A nanobody against a bacterial BolA family transcriptional regulator

The starting design was a 112-residue nanobody that lay across the strands of its target, a bacterial BolA family transcriptional regulator, using its framework face as well as its CDRs. All structures and binding effects described here were predicted by a model, and none is an experimental finding.

Target sequence: MRVQLNMNSTQRIAIIKQRLQEHFSPESLEVIDDSEKHRGHPGSLTGAGHYTVLIAAECFANKSRIVVHREIYGILNDLIPQEIHALQIKVLSAIS

Starting nanobody: EVQLVESGGGLVQAGGSLRLSCVASGITFGNGSLAWYRQPPGNERDWVATIVKKKLYAADSVKGRFTVSRDNAKNTLYLQMNSLEPEDTATYYCWDSSNQIWGQGTLVTVSS

Co-folded model of the target and the binder:
């Protein structure tokens, strides 16, 4: 897939959410732009961003965290590094 | 205009309790994830707890001590904080994932 360098953060979040939703049907999915200190500064929307993914899905129950991280990176690989400069993944387990 | 307004922060002794509130205006909280984050002084913002539909998720550091809930009639998200420790000192932020909106934050200071 060919992605334009000028994609804004809203568009990046939408693409990340869509792909992860399609592949994992997660119970919980949050995608956050952690591009530091620039929250509320629209001009930074055109640069590559730092994103944190918080995700819980039933399909992770029998997989190691290494496997889950690898699958997520594989799904998003074409966006790295031009759209996603840094990606942090937190796999969540439900309370009780 | 759309905004999230946190309240309930303050100074509390270690071992004490606080309940934080986050009231939405301009929108109604929907079915997406609602969360609390916190930023300790001089540190990065860190995830605390999430409610989505009826499922609850929490960071290991707060499990068993913090509980997230919501009241749809009041359009309000809550964080009940028990057994507070000095390391819980932070500005606490409300987050609406569906609308990608942060609140202004409310300061919690836990003294020894």

Numbering is sequential along each chain and follows no antibody scheme. At the centre, the binder's Y37 and T50 hydrogen-bonded to target E30, while its Y37, W95 and W102 gathered around target I32. Framework W47 rested on target L54 and L92. CDR2 covered target E27, S28 and the C-terminal stretch, and CDR3 reached the target helix carrying I13 and K17.

The first change was V52T, at a CDR2 valine that rested against target S28. Computed against the starting design, it was about flat for binding and was not kept. Threonine only grazed S28, and the binder lost some contact with target E30 while gaining some with S96. The similar shapes of the two side chains may explain the tolerance.

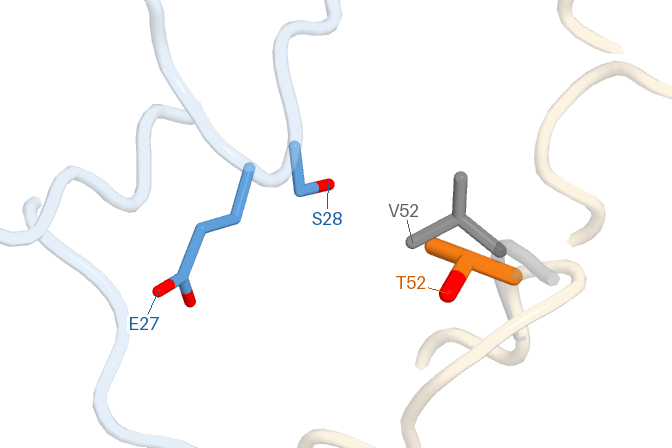
V52T near target E27 and S28, with the old side chain gray, the new one orange and target residues blue. Throughout, dashed lines are the polar contacts of just the one model drawn; the text goes by what most predictions agree on, which may be fewer bonds.

S33A removed the hydroxyl from a CDR1 serine lying against target E30. Predicted affinity fell. The variant could not be placed reliably, so a polar role for that hydroxyl in this design is only an inference.

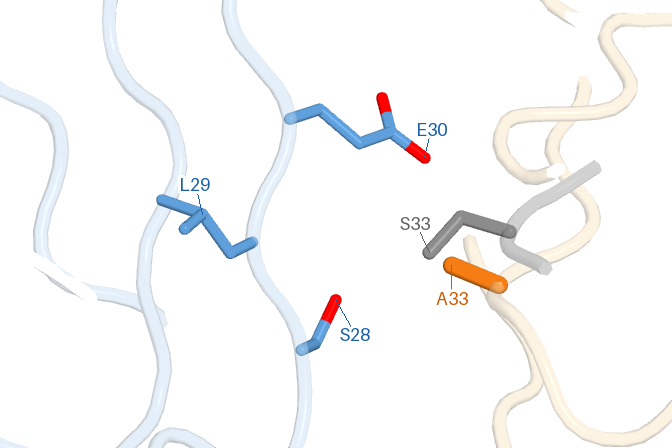
S33A with target S28, L29 and E30.

L56T changed a CDR2 leucine whose backbone hydrogen-bonded to the backbone of target I95. Modelled with the target, it seemed a weaker binder and had no dependable pose. Threonine can make the same backbone bond, so that contact does not explain the loss.

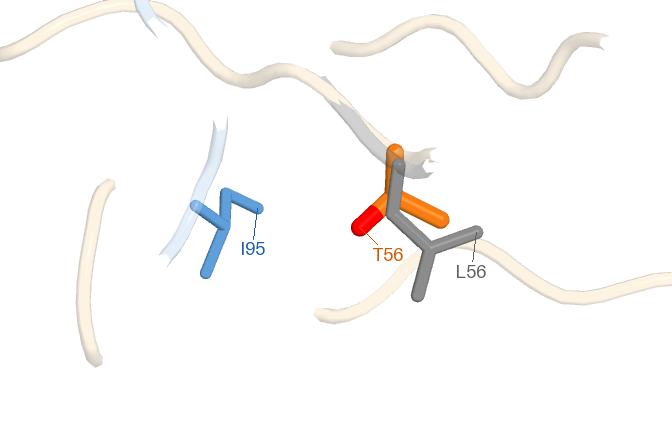
L56T beside target I95.

S33V and T50S together altered two neighbours of target E30, the serine that leaned on it and the threonine that hydrogen-bonded to it. This variant was expected to bind far less avidly than the running best. Its placement was uncertain. The setting around E30 may have been disturbed, but neither change can be blamed alone.

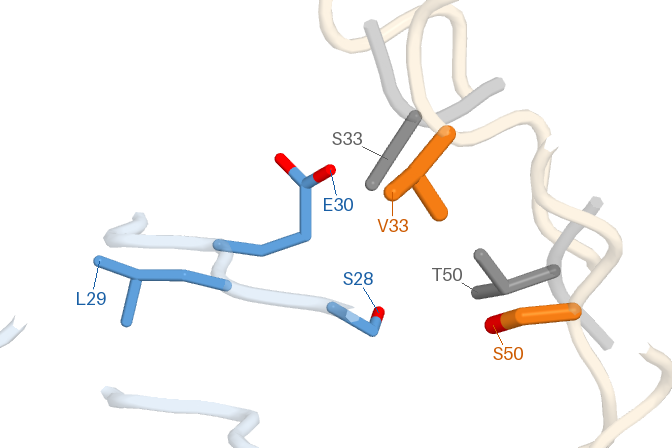
S33V and T50S with target S28, L29 and E30.

S33R and Y57K put positive charges in place of the serine beside target E30 and a CDR2 tyrosine that hydrogen-bonded to target E27 and spread over S28, A56, L92, S93 and A94. The prediction was a much worse binder, with no settled pose. Crowding near E30 and loss of the ring are both plausible causes.

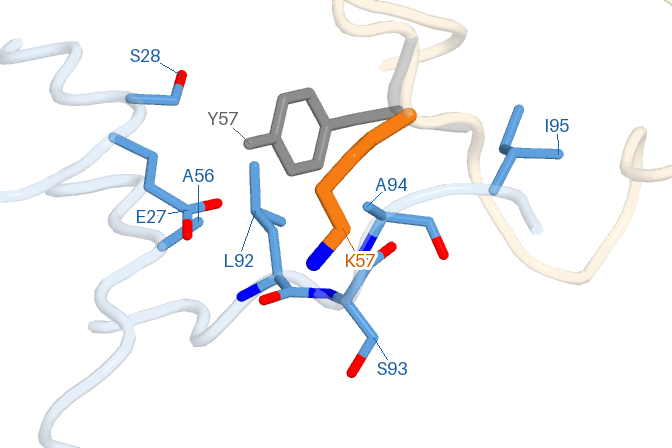
Y57K, with the variant laid onto the earlier design's pose, among target E27, S28, A56 and L92 to I95.

A35K lengthened a CDR1 alanine that only brushed target E30. Introduced into the running best, it produced a large predicted loss in binding. No reliable complex emerged. Although lysine complements glutamate in charge, there was probably too little room for it.

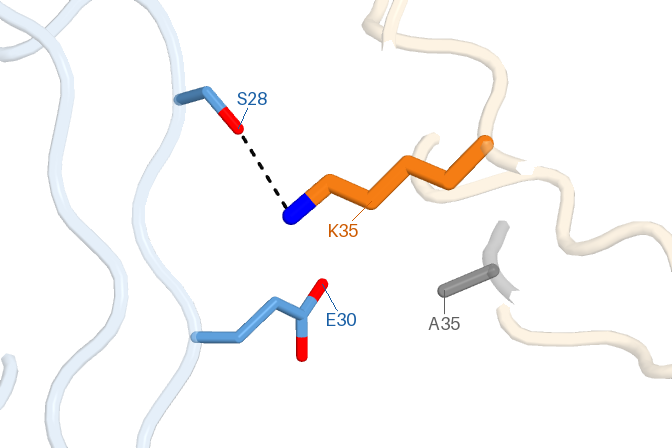
A35K near target S28 and E30.

Y57I changed only the tyrosine spanning target E27, S28, A56 and L92 to A94. Computed against the running best, it was strongly negative for binding, and the pose was unresolved. Hydrophobicity alone apparently could not replace a broad ring tipped with a hydroxyl.

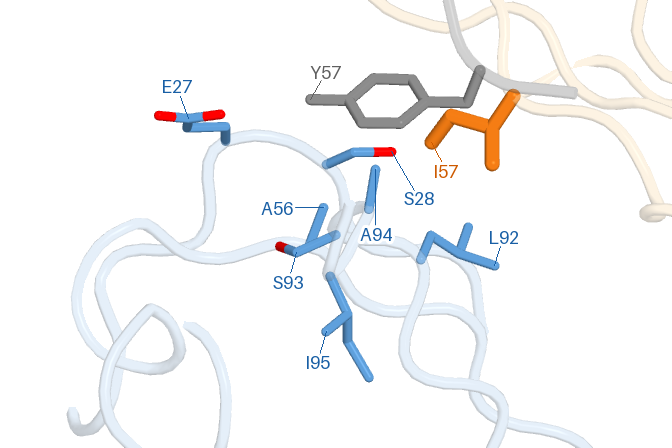
Y57I among target E27, S28, A56 and L92 to I95.

L56Y put an aromatic ring on the residue whose backbone paired with target I95. Predicted affinity rose, and this variant became the running best. Tyrosine kept the backbone bond and also lay against I95, which may account for the gain. Elsewhere, binder W47 reached target K90, and binder K63 took over from A58 in touching I95.

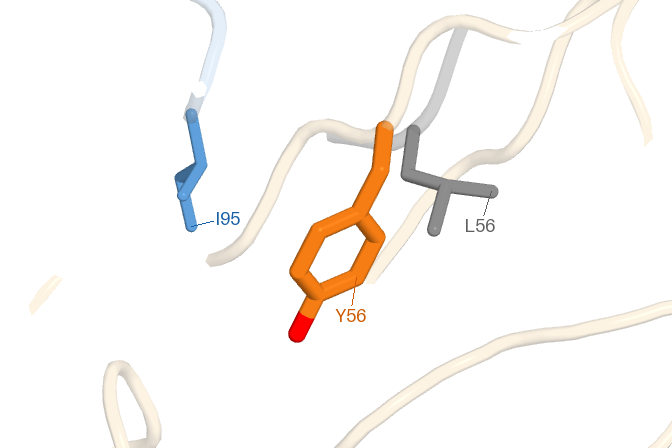
L56Y beside target I95.

S33A was then tried with Y56 in place, where the serine touched target E30 and hydrogen-bonded to S28. In the model, the variant seemed a far weaker binder and could not be positioned with confidence. Alanine cannot make the bond to S28, on which this particular design may have depended.

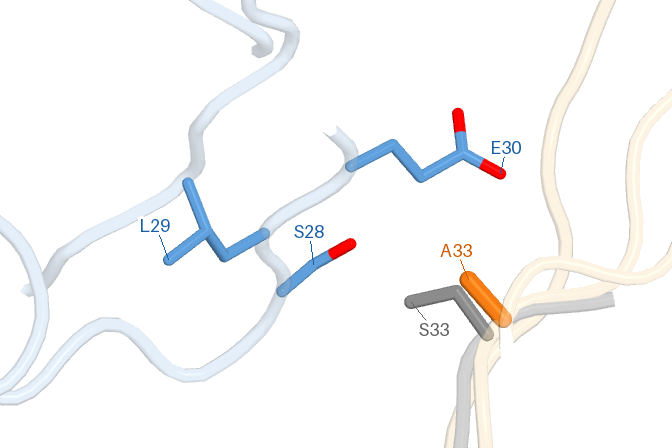
S33A in the Y56 design, with target S28, L29 and E30.

S97D changed a CDR3 serine that hydrogen-bonded through its backbone to target K17 and through its side chain to the backbone of target L29. The variant was expected to bind far more avidly than the running best, and it replaced that design. Aspartate kept the backbone bond, added a salt bridge to K17, touched target E30 and bonded to the backbone of V31 instead of L29. The carboxylate probably helped by engaging the target's helix and strand at once.

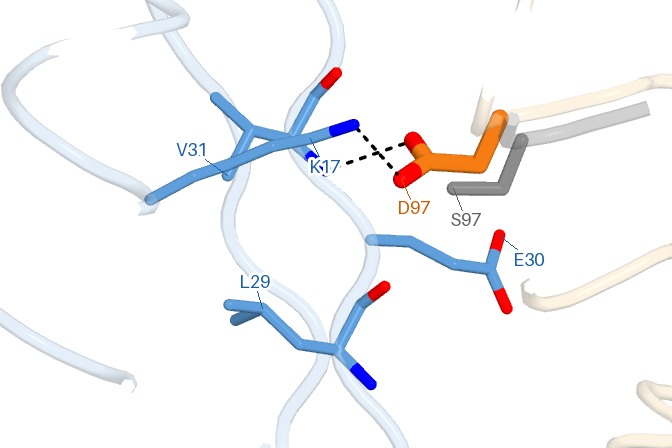
S97D with target K17, L29, E30 and V31.

T50E placed an acid at the CDR2 threonine that hydrogen-bonded to target E30. The result was a much worse predicted binder. Glutamate bonded to target S28 but sat close to the like charge of E30, as did binder D97, making repulsion the likely cause. Binder R45 also lost a salt bridge with target D34, and binder W102 came away from I32.

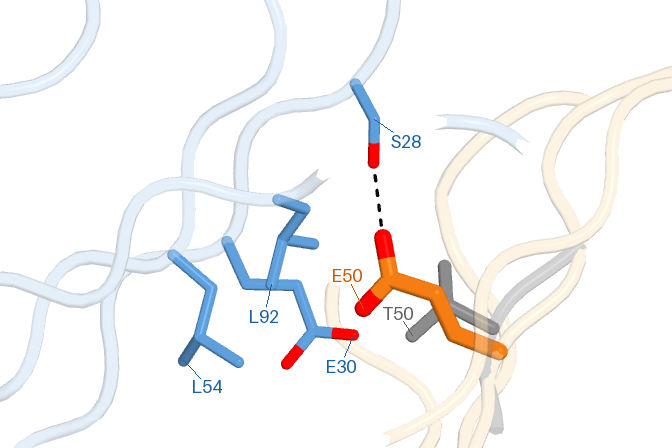
T50E with target S28, E30, L54 and L92.

V52I and Q100R enlarged both the valine on target S28 and a CDR3 glutamine that touched target I13 and bonded to the backbone of V31. Introduced into the running best, they produced a large computed loss in binding. Either might have crowded its site, but there was no trustworthy pose, and their effects could not be separated.

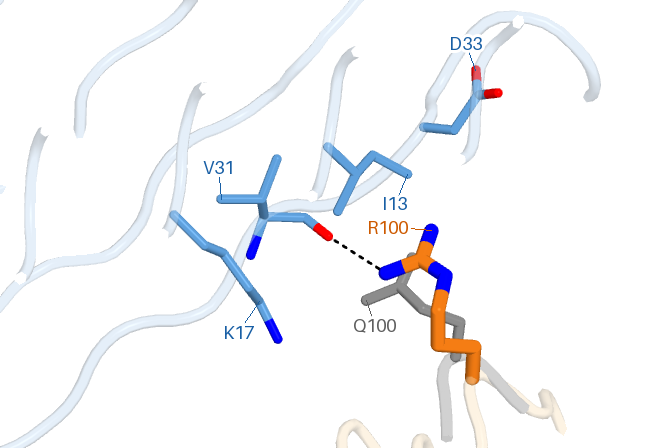
Q100R with target I13, K17, V31 and D33.

K55L and S98T changed a CDR2 lysine salt-bridged to target E27 and a CDR3 serine with no lasting target contact. Computed against the running best, the pair was negative for binding. Leucine touched E27 without pairing with its charge, T98 found no steady partner, and binder R45 lost its bridge to target D34. The missing salt bridges are the likeliest explanation, though neither change was isolated.

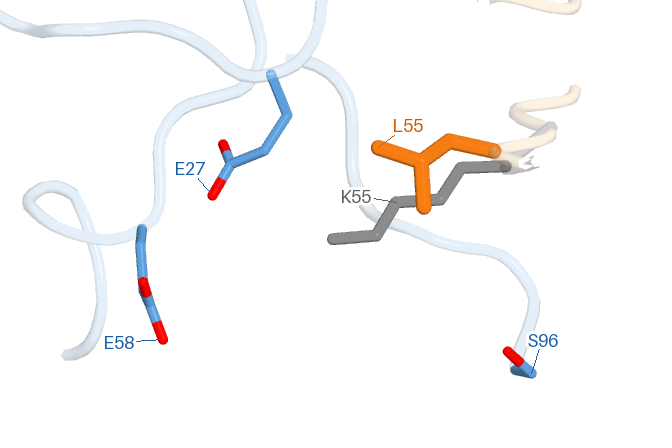
K55L with target E27, E58 and S96.

Y57N put a small amide in place of the ring covering target S28, A56 and L92 to A94. Predicted affinity dropped sharply, and no convincing pose was found. Together with the isoleucine result, this suggested that the patch needed the ring's breadth.

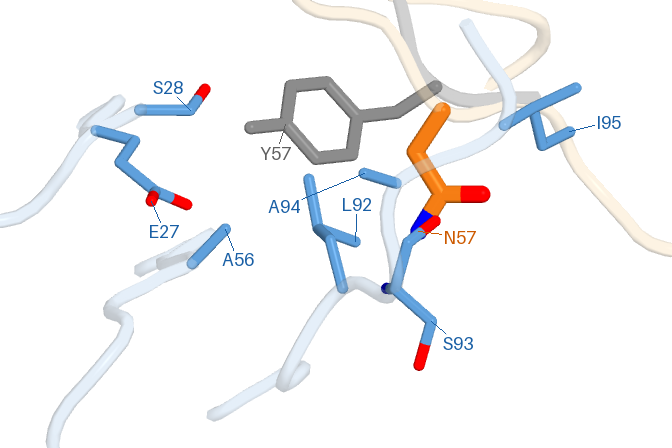
Y57N, with the variant laid onto the earlier design's pose, among target E27, S28, A56 and L92 to I95.

S33A was next combined with Y56R. The serine touched target E30 and hydrogen-bonded to S28 and the backbone of L29, while the tyrosine paired backbones with target I95 and lay against I95 and S96. Modelled with the target, the variant seemed a stronger binder, and it became the running best. A33 kept only the E30 contact, R56 kept only the backbone bond, and binder A58 returned to I95. These contacts do not readily explain the gain. Since alanine alone had been unfavourable, its effect may have depended on R56 or D97, but neither new change can take the credit separately.

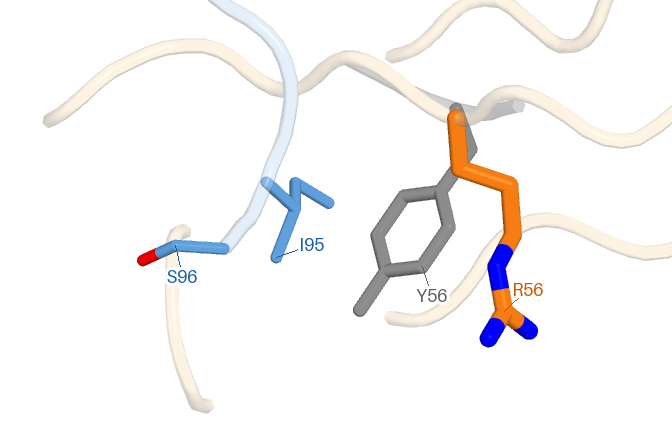
Y56R beside target I95 and S96.

A33I enlarged the new alanine resting on target E30. This variant was expected to bind less avidly than the running best. Isoleucine touched target L29 as well as E30, but a bulky, branched hydrophobe probably suited this polar spot poorly.

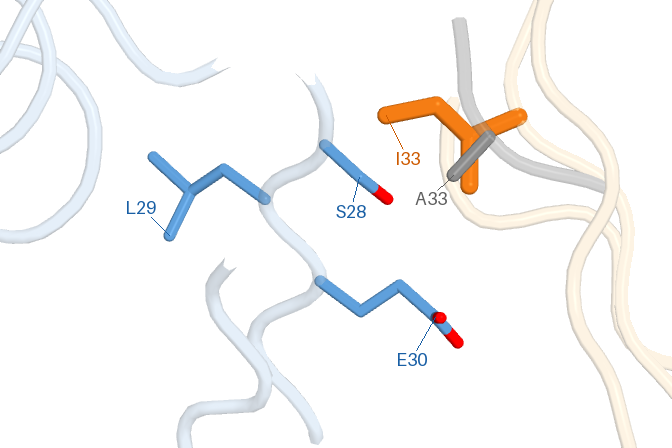
A33I with target S28, L29 and E30.

S98N changed the CDR3 serine that now just skimmed target K17. The prediction was essentially no change in binding, and serine was retained. Asparagine made equally slight contact, as one might expect at the rim of an interface.

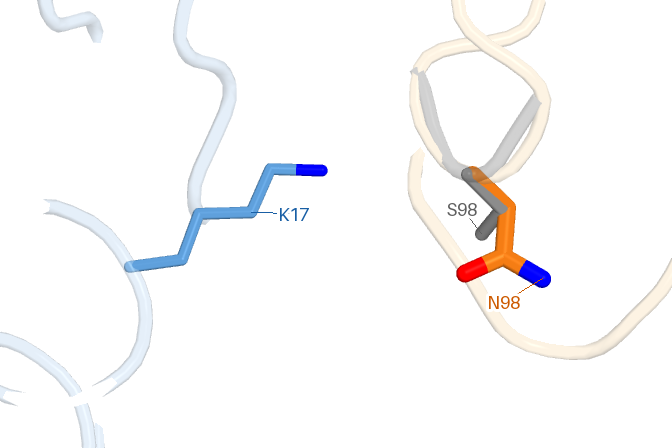
S98N near target K17.

T50N put a neutral amide at the threonine that touched and hydrogen-bonded to target E30. Introduced into the running best, it produced little net change in predicted binding and was not kept. Asparagine bonded to both target S28 and E30, and binder W47 gained a bond to E30. In contrast to glutamate, an uncharged donor seemed adequate here, although the extra bonds brought no evident benefit.

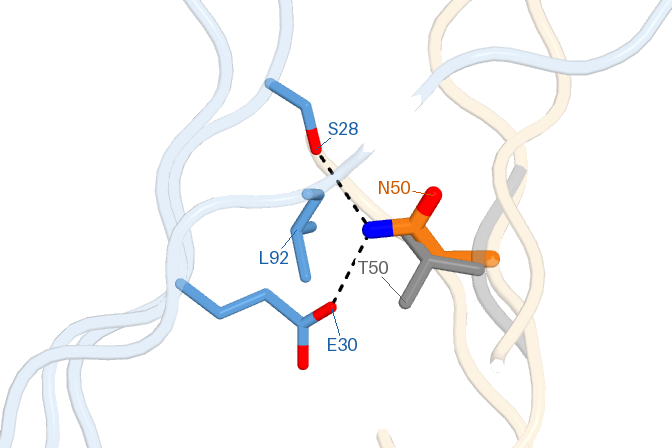
T50N with target S28, E30 and L92.

K55Y replaced the lysine that lay along target E27 and formed a salt bridge with it. Computed against the running best, it was strongly negative for binding. Tyrosine still touched E27, so the loss most likely reflected the missing charge pair.

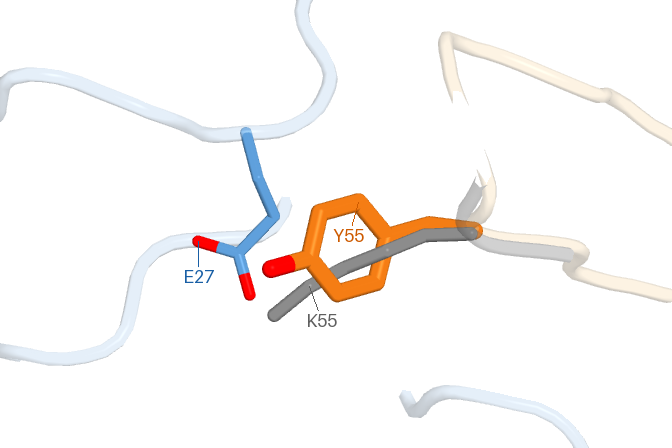
K55Y beside target E27.

The best design overall carried S33A, L56R and S97D, with position 56 having passed through tyrosine. It was predicted to bind far better than the start, and its interface was modelled with confidence.

Final nanobody: EVQLVESGGGLVQAGGSLRLSCVASGITFGNGALAWYRQPPGNERDWVATIVKKKRYAADSVKGRFTVSRDNAKNTLYLQMNSLEPEDTATYYCWDDSNQIWGQGTLVTVSS

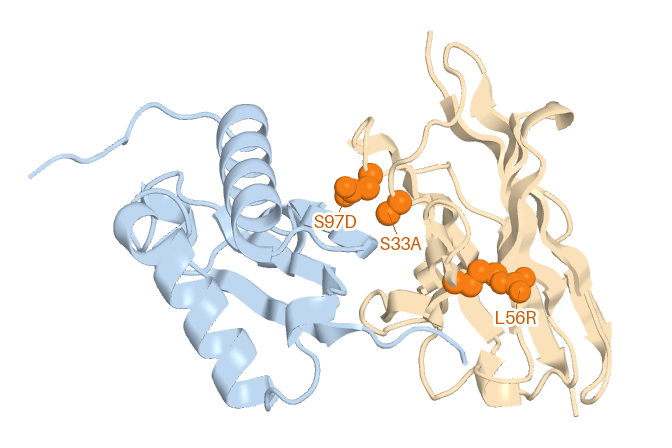
The whole final complex, with the target pale blue, the binder pale orange and the side chains that differ from the start as orange spheres.

The predictions favoured a binder that met this target's charges at both ends of the site. The clearest single gain came from aspartate at binder position 97, facing target K17 and the V31 backbone, while lysine was preferred at 55, opposite target E27. In the final model, framework E44 and R45 also paired with target K37 and D34, respectively. Aromatic residues supplied much of the packing. Binder Y57 tolerated none of the replacements tried, and Y37, W47, W95 and W102, though never varied, covered the target's hydrophobic surface around I32, L54 and L92.

Near target E30, the models favoured compact, uncharged binder residues: threonine or asparagine at 50, alanine at 35, and serine or alanine at 33, with that alanine succeeding only alongside R56 and D97. Binder position 56 paired backbones with target I95 and accommodated tyrosine or, with A33, arginine, whereas threonine fared worse. Positions 52 and 98 each accepted a conservative change. The things to avoid, on these predictions, were an acid at 50, bulk at 33 or 35, and loss of the charge at 55 or the ring at 57.